Designing a minibinder for a bacterial transcriptional regulator

The surface this binder covers is one face of a helix, together with the end of a second helix and the loop that follows. It belongs to a transcriptional regulator protein from Alphaproteobacteria and mixes hydrophobic side chains with charged ones. The binder has 63 residues and meets it mainly through β-strands. Every structure here, and every gain, loss or tie, is computed rather than measured.

Target sequence: MQDADTARGKQTIAEDVYHRIRGDIISGKLSPGMTLRSDWMREQYSVGISPLREALTRLSSERLIVAESQKGFRVAPIDASEVIDVLETRIMVETKALRRSIELGSVEWEGRILSAYHIMSRNKIPLVGATGTEQWVASHRNFHMVLLSASGSAWLLHLARLLFDQSERYRAVRAARAEGGNLARDIDLEHKRILDATLARDADMACNALIEHYTRTTNAVLKVL

Starting design: GISFSFDDDGKTYDVDVDTLLVKNAKDPNLVTAYRIFPIDITDDKGPYKEVIVIPYRFRLDDN

Computed backbone of the complex, before any changes:
């Protein structure tokens, strides 16, 4: 066995399997509360124990999995109190980041927002309660992160990403349990309101539009819990 | 908007042109014009999309 090449391979494998497990948790393929058995995980992801442990430790630090009493992990469960806590924390972090971005952002930042918006709007918009295509999911995340990207705070952006990904996990649960979409809600119009207020540098209106957008999403999740 | 197409180096470019004007909320004489170019690019591997945005900021001159 080649010691140096094996060590480098394990580190590369650990990063790859971390992203694969993370994506499966956020999409709901690994469902909330599911026990993560070591033997099953090694087989499912075709990975040895050392890279798997490294990935799981990292996911635990992100609160996507939780330790069970001395015996391994489970996917973090979802309940109404946590969903509300995440919403309130997102509002604190993201309105602060958005206000700072509106204060500090350049005209080039405005161009990046508008580009991100148009890429998202050219993908198929999911019905309310549906997960959406991979392309829409990625462009939707990018739109929200570009809005916050001029805040001048790597920590605000880091926290915003973590909280966004938790909320995406809740949306996936809604999609799995919903009886169908609700056509009364116009998600594209909600994003347009955020965009327009941001480009106008109206921080109060932009933050209020963001809060309303997230609150409506959260209320839809709470209805299926 | 205006649309046009051209071919270059084995790719087909389908370009739309759009314009958005935005006034600053606290300084209504400060206007930004965004020229927006959504581009559908088709090559031998199939279509993909780009969006180019060219901003221009100016003041409405009252005097």
């Amino acid at each position: 066995m080649q010691d140096a090449d094996t060590a480098r391979g394990k580190q590369t494998i650990a990063e790859d399997v971390y992203h694969r497990i993370r994506g499966d948790i956020i999409s709901g393929k690994l469902s909330p509360g599911m026990t993560l058995r070591s033997d099953w995980m090694r087989e499912q992801y075709s990975v040895g124990i050392s890279p798997l442990r490294e990935a799981l430790t990292r996911l635990s630090s992100e609160r996507l999995i939780v330790a069970e009493s001395q015996k391994g992990f489970r996917v973090a469960p979802i309940d109404a109190s946590e969903v509300i806590d995440v919403l309130e924390t997102r509002i604190m972090v993201e309105t602060k980041a958005l206000r700072r971005s509106i204060e500090l952002g350049s005209v080039e930042w405005e161009g990046r927002i508008l580009s991100a918006y148009h890429i998202m709007s050219r993908n198929k918009i999911p019905l309310v309660g549906a997960t959406g295509t991979e392309q829409w999911v990625a462009s939707h995340r990018n739109f929200h992160m570009v809005l916050l990207s001029a805040s001048g705070s790597a920590w605000l952006l880091h926290l915003a990403r973590l909280l966004f990904d938790q909320s995406e996990r809740y949306r996936a649960v809604r999609a799995a349990r919903a009886e169908g979409g609700n056509l009364a809600r116009d998600i594209d119009l909600e994003h347009k309101r955020i965009l327009d207020a941001t480009l106008a540098r109206d921080a109060d209106m932009a933050c209020n539009a963001l809060i309303e957008h997230y609150t409506r999403t959260t209320n839809a999740v709470l209805k299926v819990l | 908007g205006i649309s046009f197409s051209f071919d270059d180096d084995g790719k087909t470019y389908d370009v739309d042109v759009d314009t958005l004007l935005v006034k600053n909320a606290k300084d209504p004489n400060l206007v930004t014009a965004y020229r927006i170019f959504p581009i559908d690019i088709t090559d031998d591997k199939g279509p993909y999309k780009e969006v180019i945005v060219i901003p221009y900021r100016f003041r409405l001159d009252d005097n």

On the first helix, target Val107, Glu110 and Gly111 lie at one end, Leu114 and Ser115 in the middle, and His118, Ile119 and Arg122 at the far end. The neighboring patch runs from Leu199 to Asp202. Each variant is made from, and compared with, the working design, meaning the best so far. Mutations always refer to the binder.

1. A25V ranks far worse. Binder Ala25 sits in a loop against target Ala200 and Asp202, with a backbone-to-backbone hydrogen bond to Ala200. With valine, the complex cannot be modelled reliably. Such a close approach may favor a small side chain, though that is only an inference.

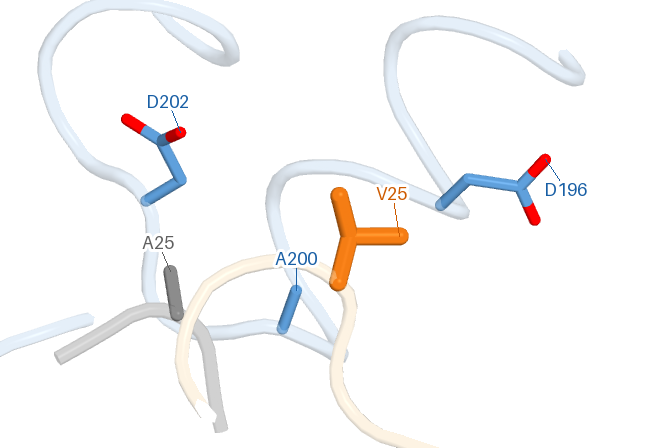
A25V is overlaid on the earlier design's pose near target Asp196, Ala200 and Asp202, with the old side chain gray, the new one orange and target residues blue. Only one of the repeated predictions is pictured each time, with dashes for its possible hydrogen bonds; the description keeps to bonds found in a majority of the models.

2. With V22I+N24E+V53A+R57H, predicted binding is much weaker. In the working design, binder Val22 rests on target Leu199 and Ala200, Asn24 grazes Ala200 and Arg201, Val53 covers Gly111, Leu114 and Ser115, and Arg57 forms a salt bridge with Glu110. Alanine offers less hydrophobic surface and histidine is mostly uncharged, but the variant's placement is uncertain and no single mutation can be blamed.

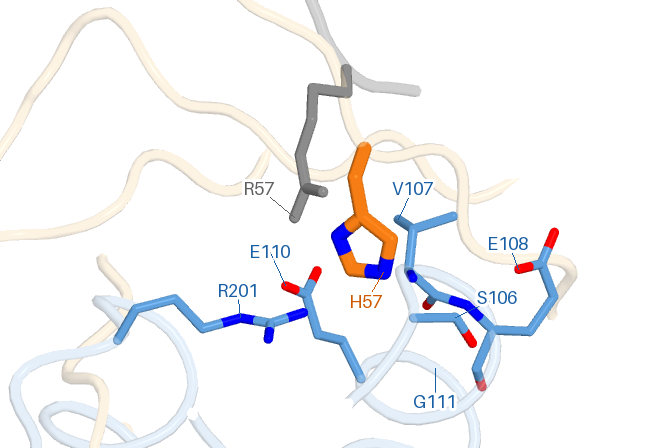
R57H is overlaid on the earlier pose near target Val107, Glu110 and Arg201.

3. R57K comes out behind in the prediction. Besides pairing with target Glu110, binder Arg57 leans on Val107 and lies near the like charge of Arg201. Lysine keeps the positive charge yet gives no dependable pose, suggesting that arginine's reach or its broad guanidinium group matters too.

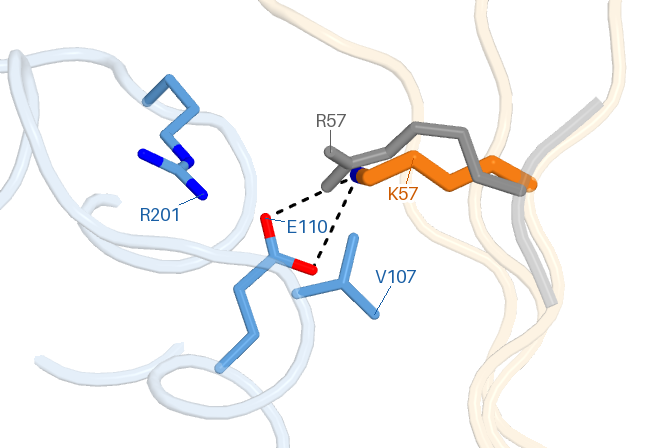
R57K is shown with target Val107, Glu110 and Arg201.

4. Predicted affinity decreases sharply with A25F+P38E+K49E+V53L. Binder Pro38 and Lys49, on adjacent strands, both contact target Arg122, so glutamates there might seem complementary. However, the variant also enlarges binder Ala25 and Val53, which both lie close against the target. No convincing complex emerges, and the effects cannot be separated.

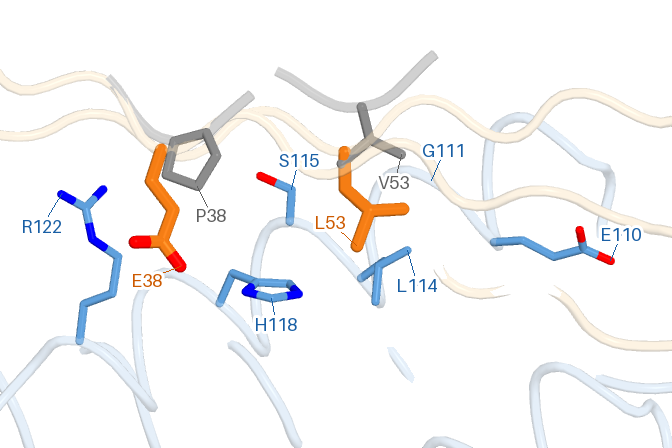
V53L and P38E are overlaid on the earlier pose near target Gly111, Leu114, Ser115, His118 and Arg122.

5. Y34R is predicted to be very harmful. Binder Tyr34, on the third strand, hydrogen-bonds to target Glu110 and lies against Leu114 and Leu199, spanning both helices. Arginine could in principle pair with the glutamate, but it is probably a poor substitute for an aromatic ring beside the leucines. The model finds no secure placement for it.

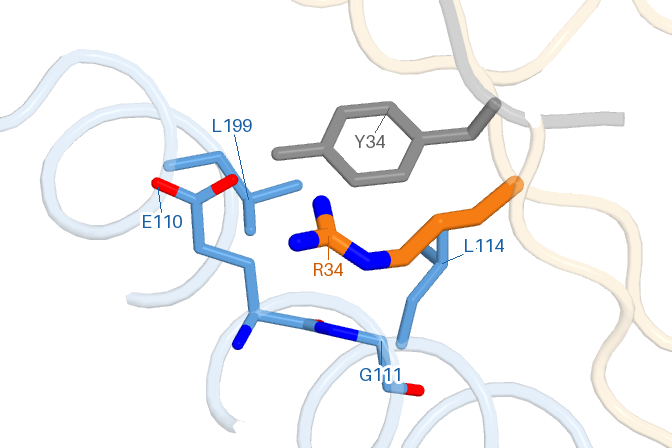
Y34R is overlaid on the earlier pose among target Glu110, Leu114 and Leu199.

6. P38L ranks better. Binder Pro38 contacts only target Arg122, whereas leucine reaches His118 as well. The added hydrophobic contact with the histidine ring may explain the gain, and leucine also suits a strand better than proline does. This variant becomes the working design.

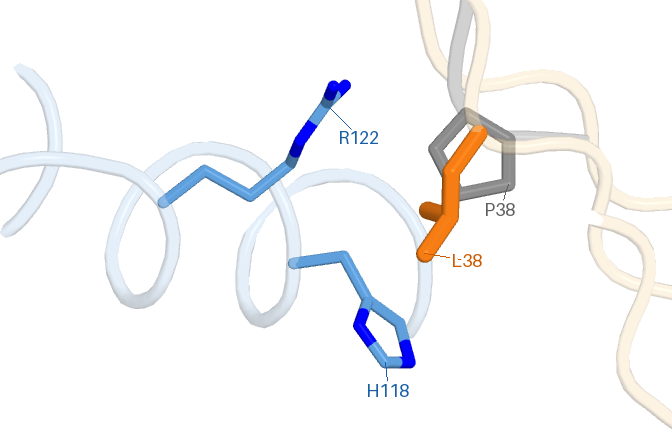
P38L is shown with target His118 and Arg122.

7. K23L+N24T+Y34F+K49Q falls far behind in the prediction. Binder Lys23 and Asn24 only skim the target around Ala200, while Lys49 lies along Arg122. Phenylalanine keeps the ring of Tyr34 but lacks the hydroxyl that bonds to target Glu110. That loss is a plausible cause, although the other mutations and an unreliable pose leave it unproven.

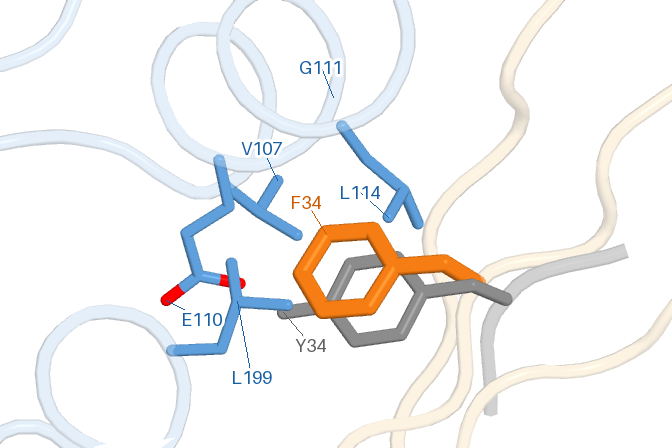
Y34F is overlaid on the earlier pose among target Glu110, Leu114 and Leu199.

8. For A25M+I36V+I39V+R57H, predicted binding is far weaker. The variant lengthens binder Ala25, shortens Ile36 where it meets target Leu114 and His118, trims Ile39 at the fringe of Arg122, and replaces the arginine paired with Glu110. Its position on the target is unresolved, and any of these could contribute.

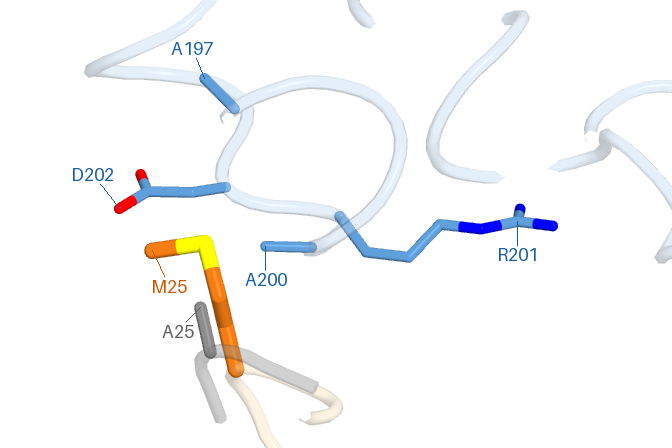
A25M is overlaid on the earlier pose near target Ala200, Arg201 and Asp202.

9. K49L ranks much worse. Binder Lys49, on the fourth strand, lies against target Arg122. Leucine removes a positive charge beside another while keeping a hydrocarbon surface, yet the modelled complex is unreliable. The contacts do not explain this result.

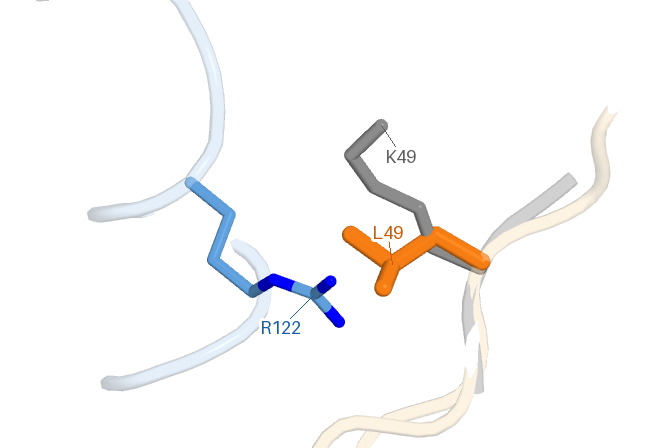
K49L is overlaid on the earlier pose beside target Arg122.

10. With D40Y, predicted affinity decreases steeply. Binder Asp40, on the third strand, forms a salt bridge with target Arg122. Tyrosine can stack against arginine but supplies no negative charge, and this variant has no well-defined pose. The charge pair probably helps secure this end of the interface.

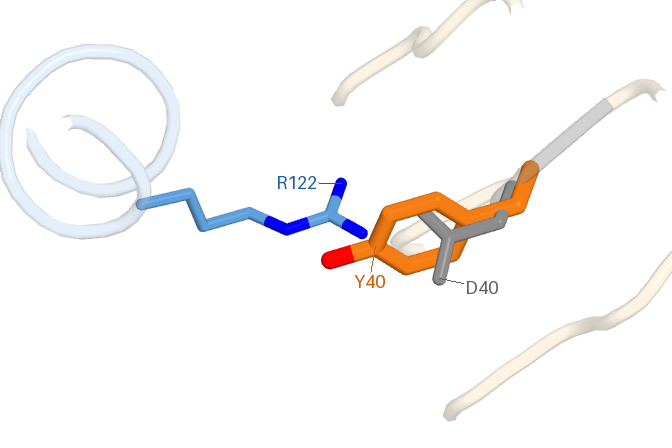
D40Y is overlaid on the earlier pose beside target Arg122.

11. D8Y+D16K+N29K+R35I comes out ahead in the prediction. None of these binder positions, three in strands and one in a loop, touches the target consistently before or after. The only contact change is that binder Ala25 stops resting on target Ala200, though their hydrogen bond remains. The gain may therefore be indirect, perhaps through the binder's fold or overall charge. All four mutations enter the working design, with none individually credited.

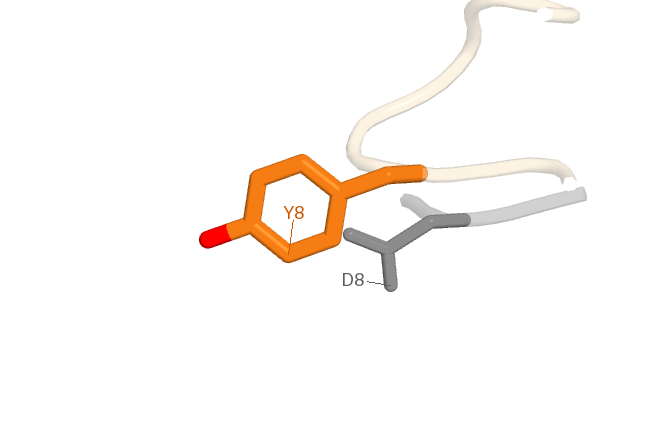
D8Y is shown with no target residue near enough to be drawn.

12. L20D+D40N+V53F+R57L is predicted to be strongly harmful. It puts a charge where binder Leu20 meets target Leu114, and a large ring where Val53 covers Gly111. It also neutralizes the binder's partners for target Arg122 and Glu110. Each change is a possible liability, and without a trustworthy structure their shares are unknown.

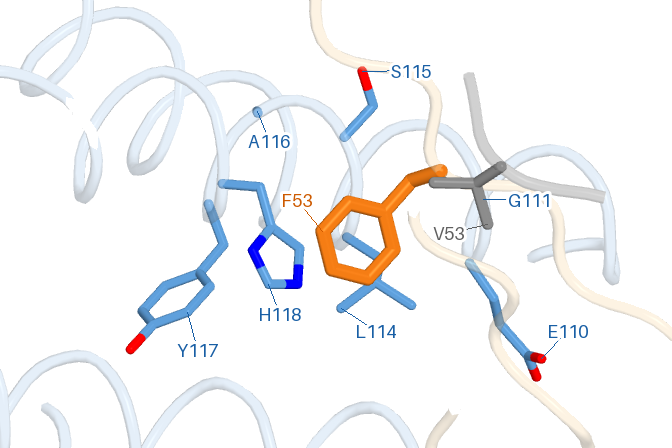
V53F is overlaid on the earlier pose near target Gly111, Leu114, Ser115 and His118.

13. V22I+A25F+P55L+R57N ranks far worse. Binder Val22 and Ala25 both grow beside the target's Leu199 to Asp202 patch. Pro55, which sits on target Val107, becomes leucine, and Asn57 cannot form a salt bridge with Glu110. Crowding and the lost charge are both candidate causes, but the model does not settle on a binding mode.

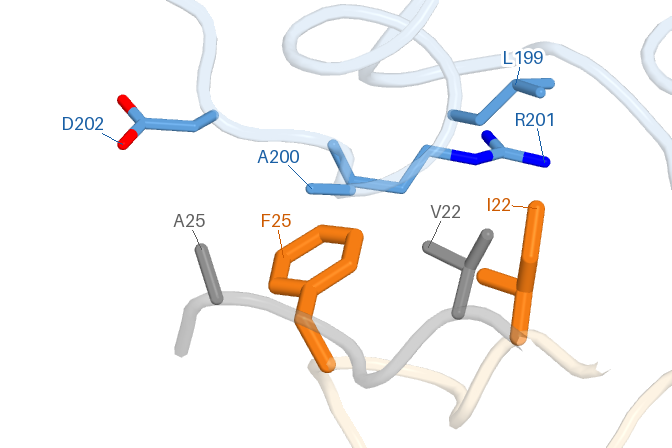
V22I and A25F are shown with target Leu199, Ala200, Arg201 and Asp202.

14. Y34N leaves predicted binding much weaker, with no credible pose. Asparagine can form hydrogen bonds, but it is probably too short and polar to replace binder Tyr34 against target Glu110, Leu114 and Leu199. As with arginine, a polar group alone appears insufficient.

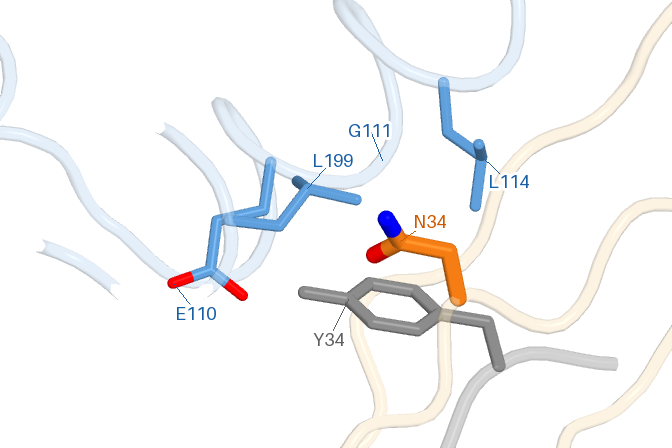
Y34N is overlaid on the earlier pose among target Glu110, Leu114 and Leu199.

15. K23A+A25T+K49R+E50Q comes out behind in the prediction. Binder Ala23 brushes target Ala200 as the lysine does, and Thr25 keeps both the backbone hydrogen bond and the contact with Asp202, so a somewhat larger residue can fit there. Binder Arg49 still contacts target Arg122 but brings like charges close together, while Gln50 loses the glutamate's faint contact with it. Repulsion around Arg122 is a reasonable, though unisolated, explanation.

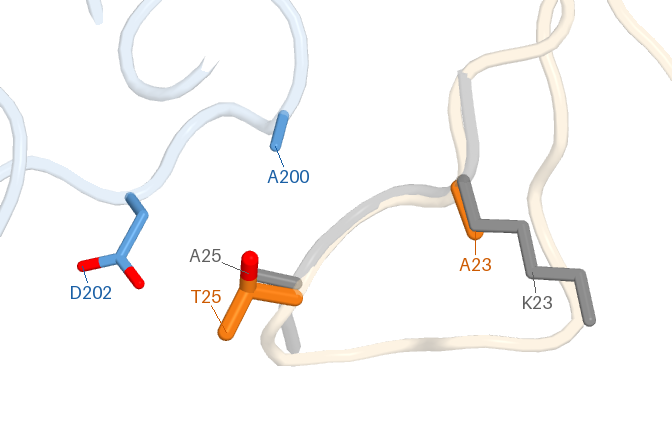
A25T and K23A are shown with target Ala200 and Asp202.

16. Predicted affinity decreases with T32V+L38I+D40N+K49G. Binder Val32 loses the threonine's slight contact with target Val107 and still grazes Glu110. Ile38 only skims target His118 and Arg122, Asn40 gives up the salt bridge, and Gly49 hardly reaches Arg122. Together these changes loosen the contacts at the far end of the helix, which probably accounts for the decline.

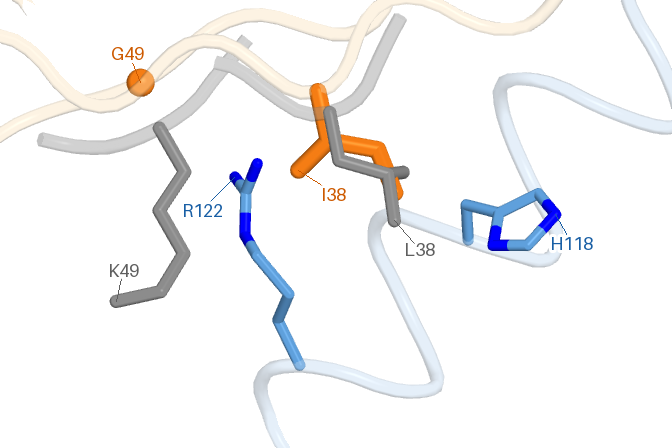
L38I and K49G are shown with target His118 and Arg122.

17. K49L is predicted to be helpful. Binder Leu49 keeps the lysine's contact with target Arg122 and adds Ile119, a natural hydrophobic partner. Elsewhere, binder Ala25 settles back onto target Ala200 and Leu38 loses its contact with Arg122. The same mutation ranks much worse in variant 9, before D8Y+D16K+N29K+R35I, so its predicted effect seems to depend on the rest of the binder. It now joins the working design.

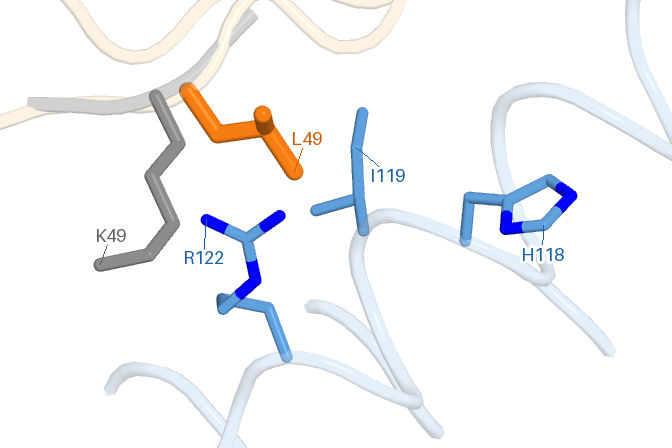
K49L is shown with target His118, Ile119 and Arg122.

18. I36L ranks about the same. Binder Ile36 contacts target Leu114 and His118, while leucine keeps only His118. The position seems to tolerate either hydrophobic shape, perhaps because binder Leu20, Tyr34 and Val53 also cover Leu114. The working design keeps isoleucine.

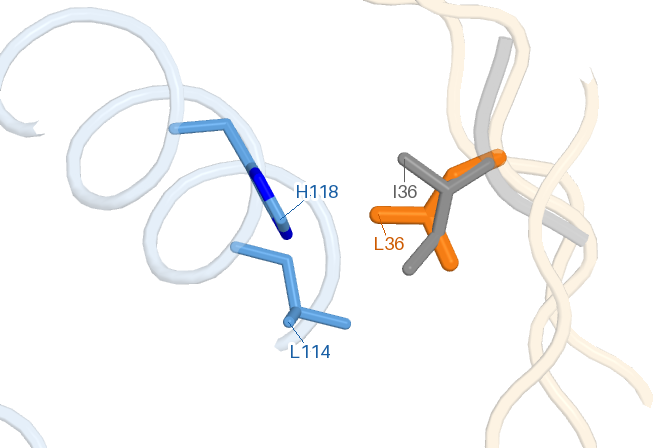
I36L is shown with target Leu114 and His118.

The best design overall is variant 17, carrying D8Y+D16K+N29K+R35I+P38L+K49L. It ranks far better than the starting design, and its interface is predicted with confidence.

Final design: GISFSFDYDGKTYDVKVDTLLVKNAKDPKLVTAYIIFLIDITDDKGPYLEVIVIPYRFRLDDN

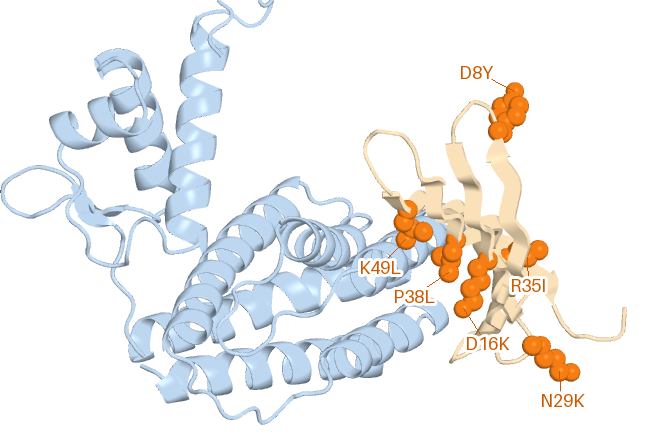
The final complex is shown with the target pale blue, the binder pale orange and the side chains that differ from the start as orange spheres.

The predictions favor a hydrophobic sheet face laid along the target helix, with a salt bridge near each end. Binder Leu20, Ile36, Val51 and Val53 cover the middle, around target Leu114, Ser115 and His118, while Val22 meets Leu199 and Ala200, and Pro55 meets Val107. Binder Tyr34 supplies both a ring for the target's leucines and a hydroxyl for Glu110. Arginine is preferred at binder position 57, opposite Glu110, and aspartate at 40, opposite Arg122. Leucines at binder positions 38 and 49 extend coverage of His118 and Ile119, although the latter helps only with the mutations away from the interface in place. Small Ala25 suits the loop that hydrogen-bonds to target Ala200.

The predictions argue against replacing binder Tyr34, exchanging Arg57 even for lysine, giving up the charge of Asp40, or enlarging Ala25. More tentatively, since the evidence comes from combined mutations, they discourage resizing binder Val53, putting a charge at position 20, or placing an arginine beside target Arg122.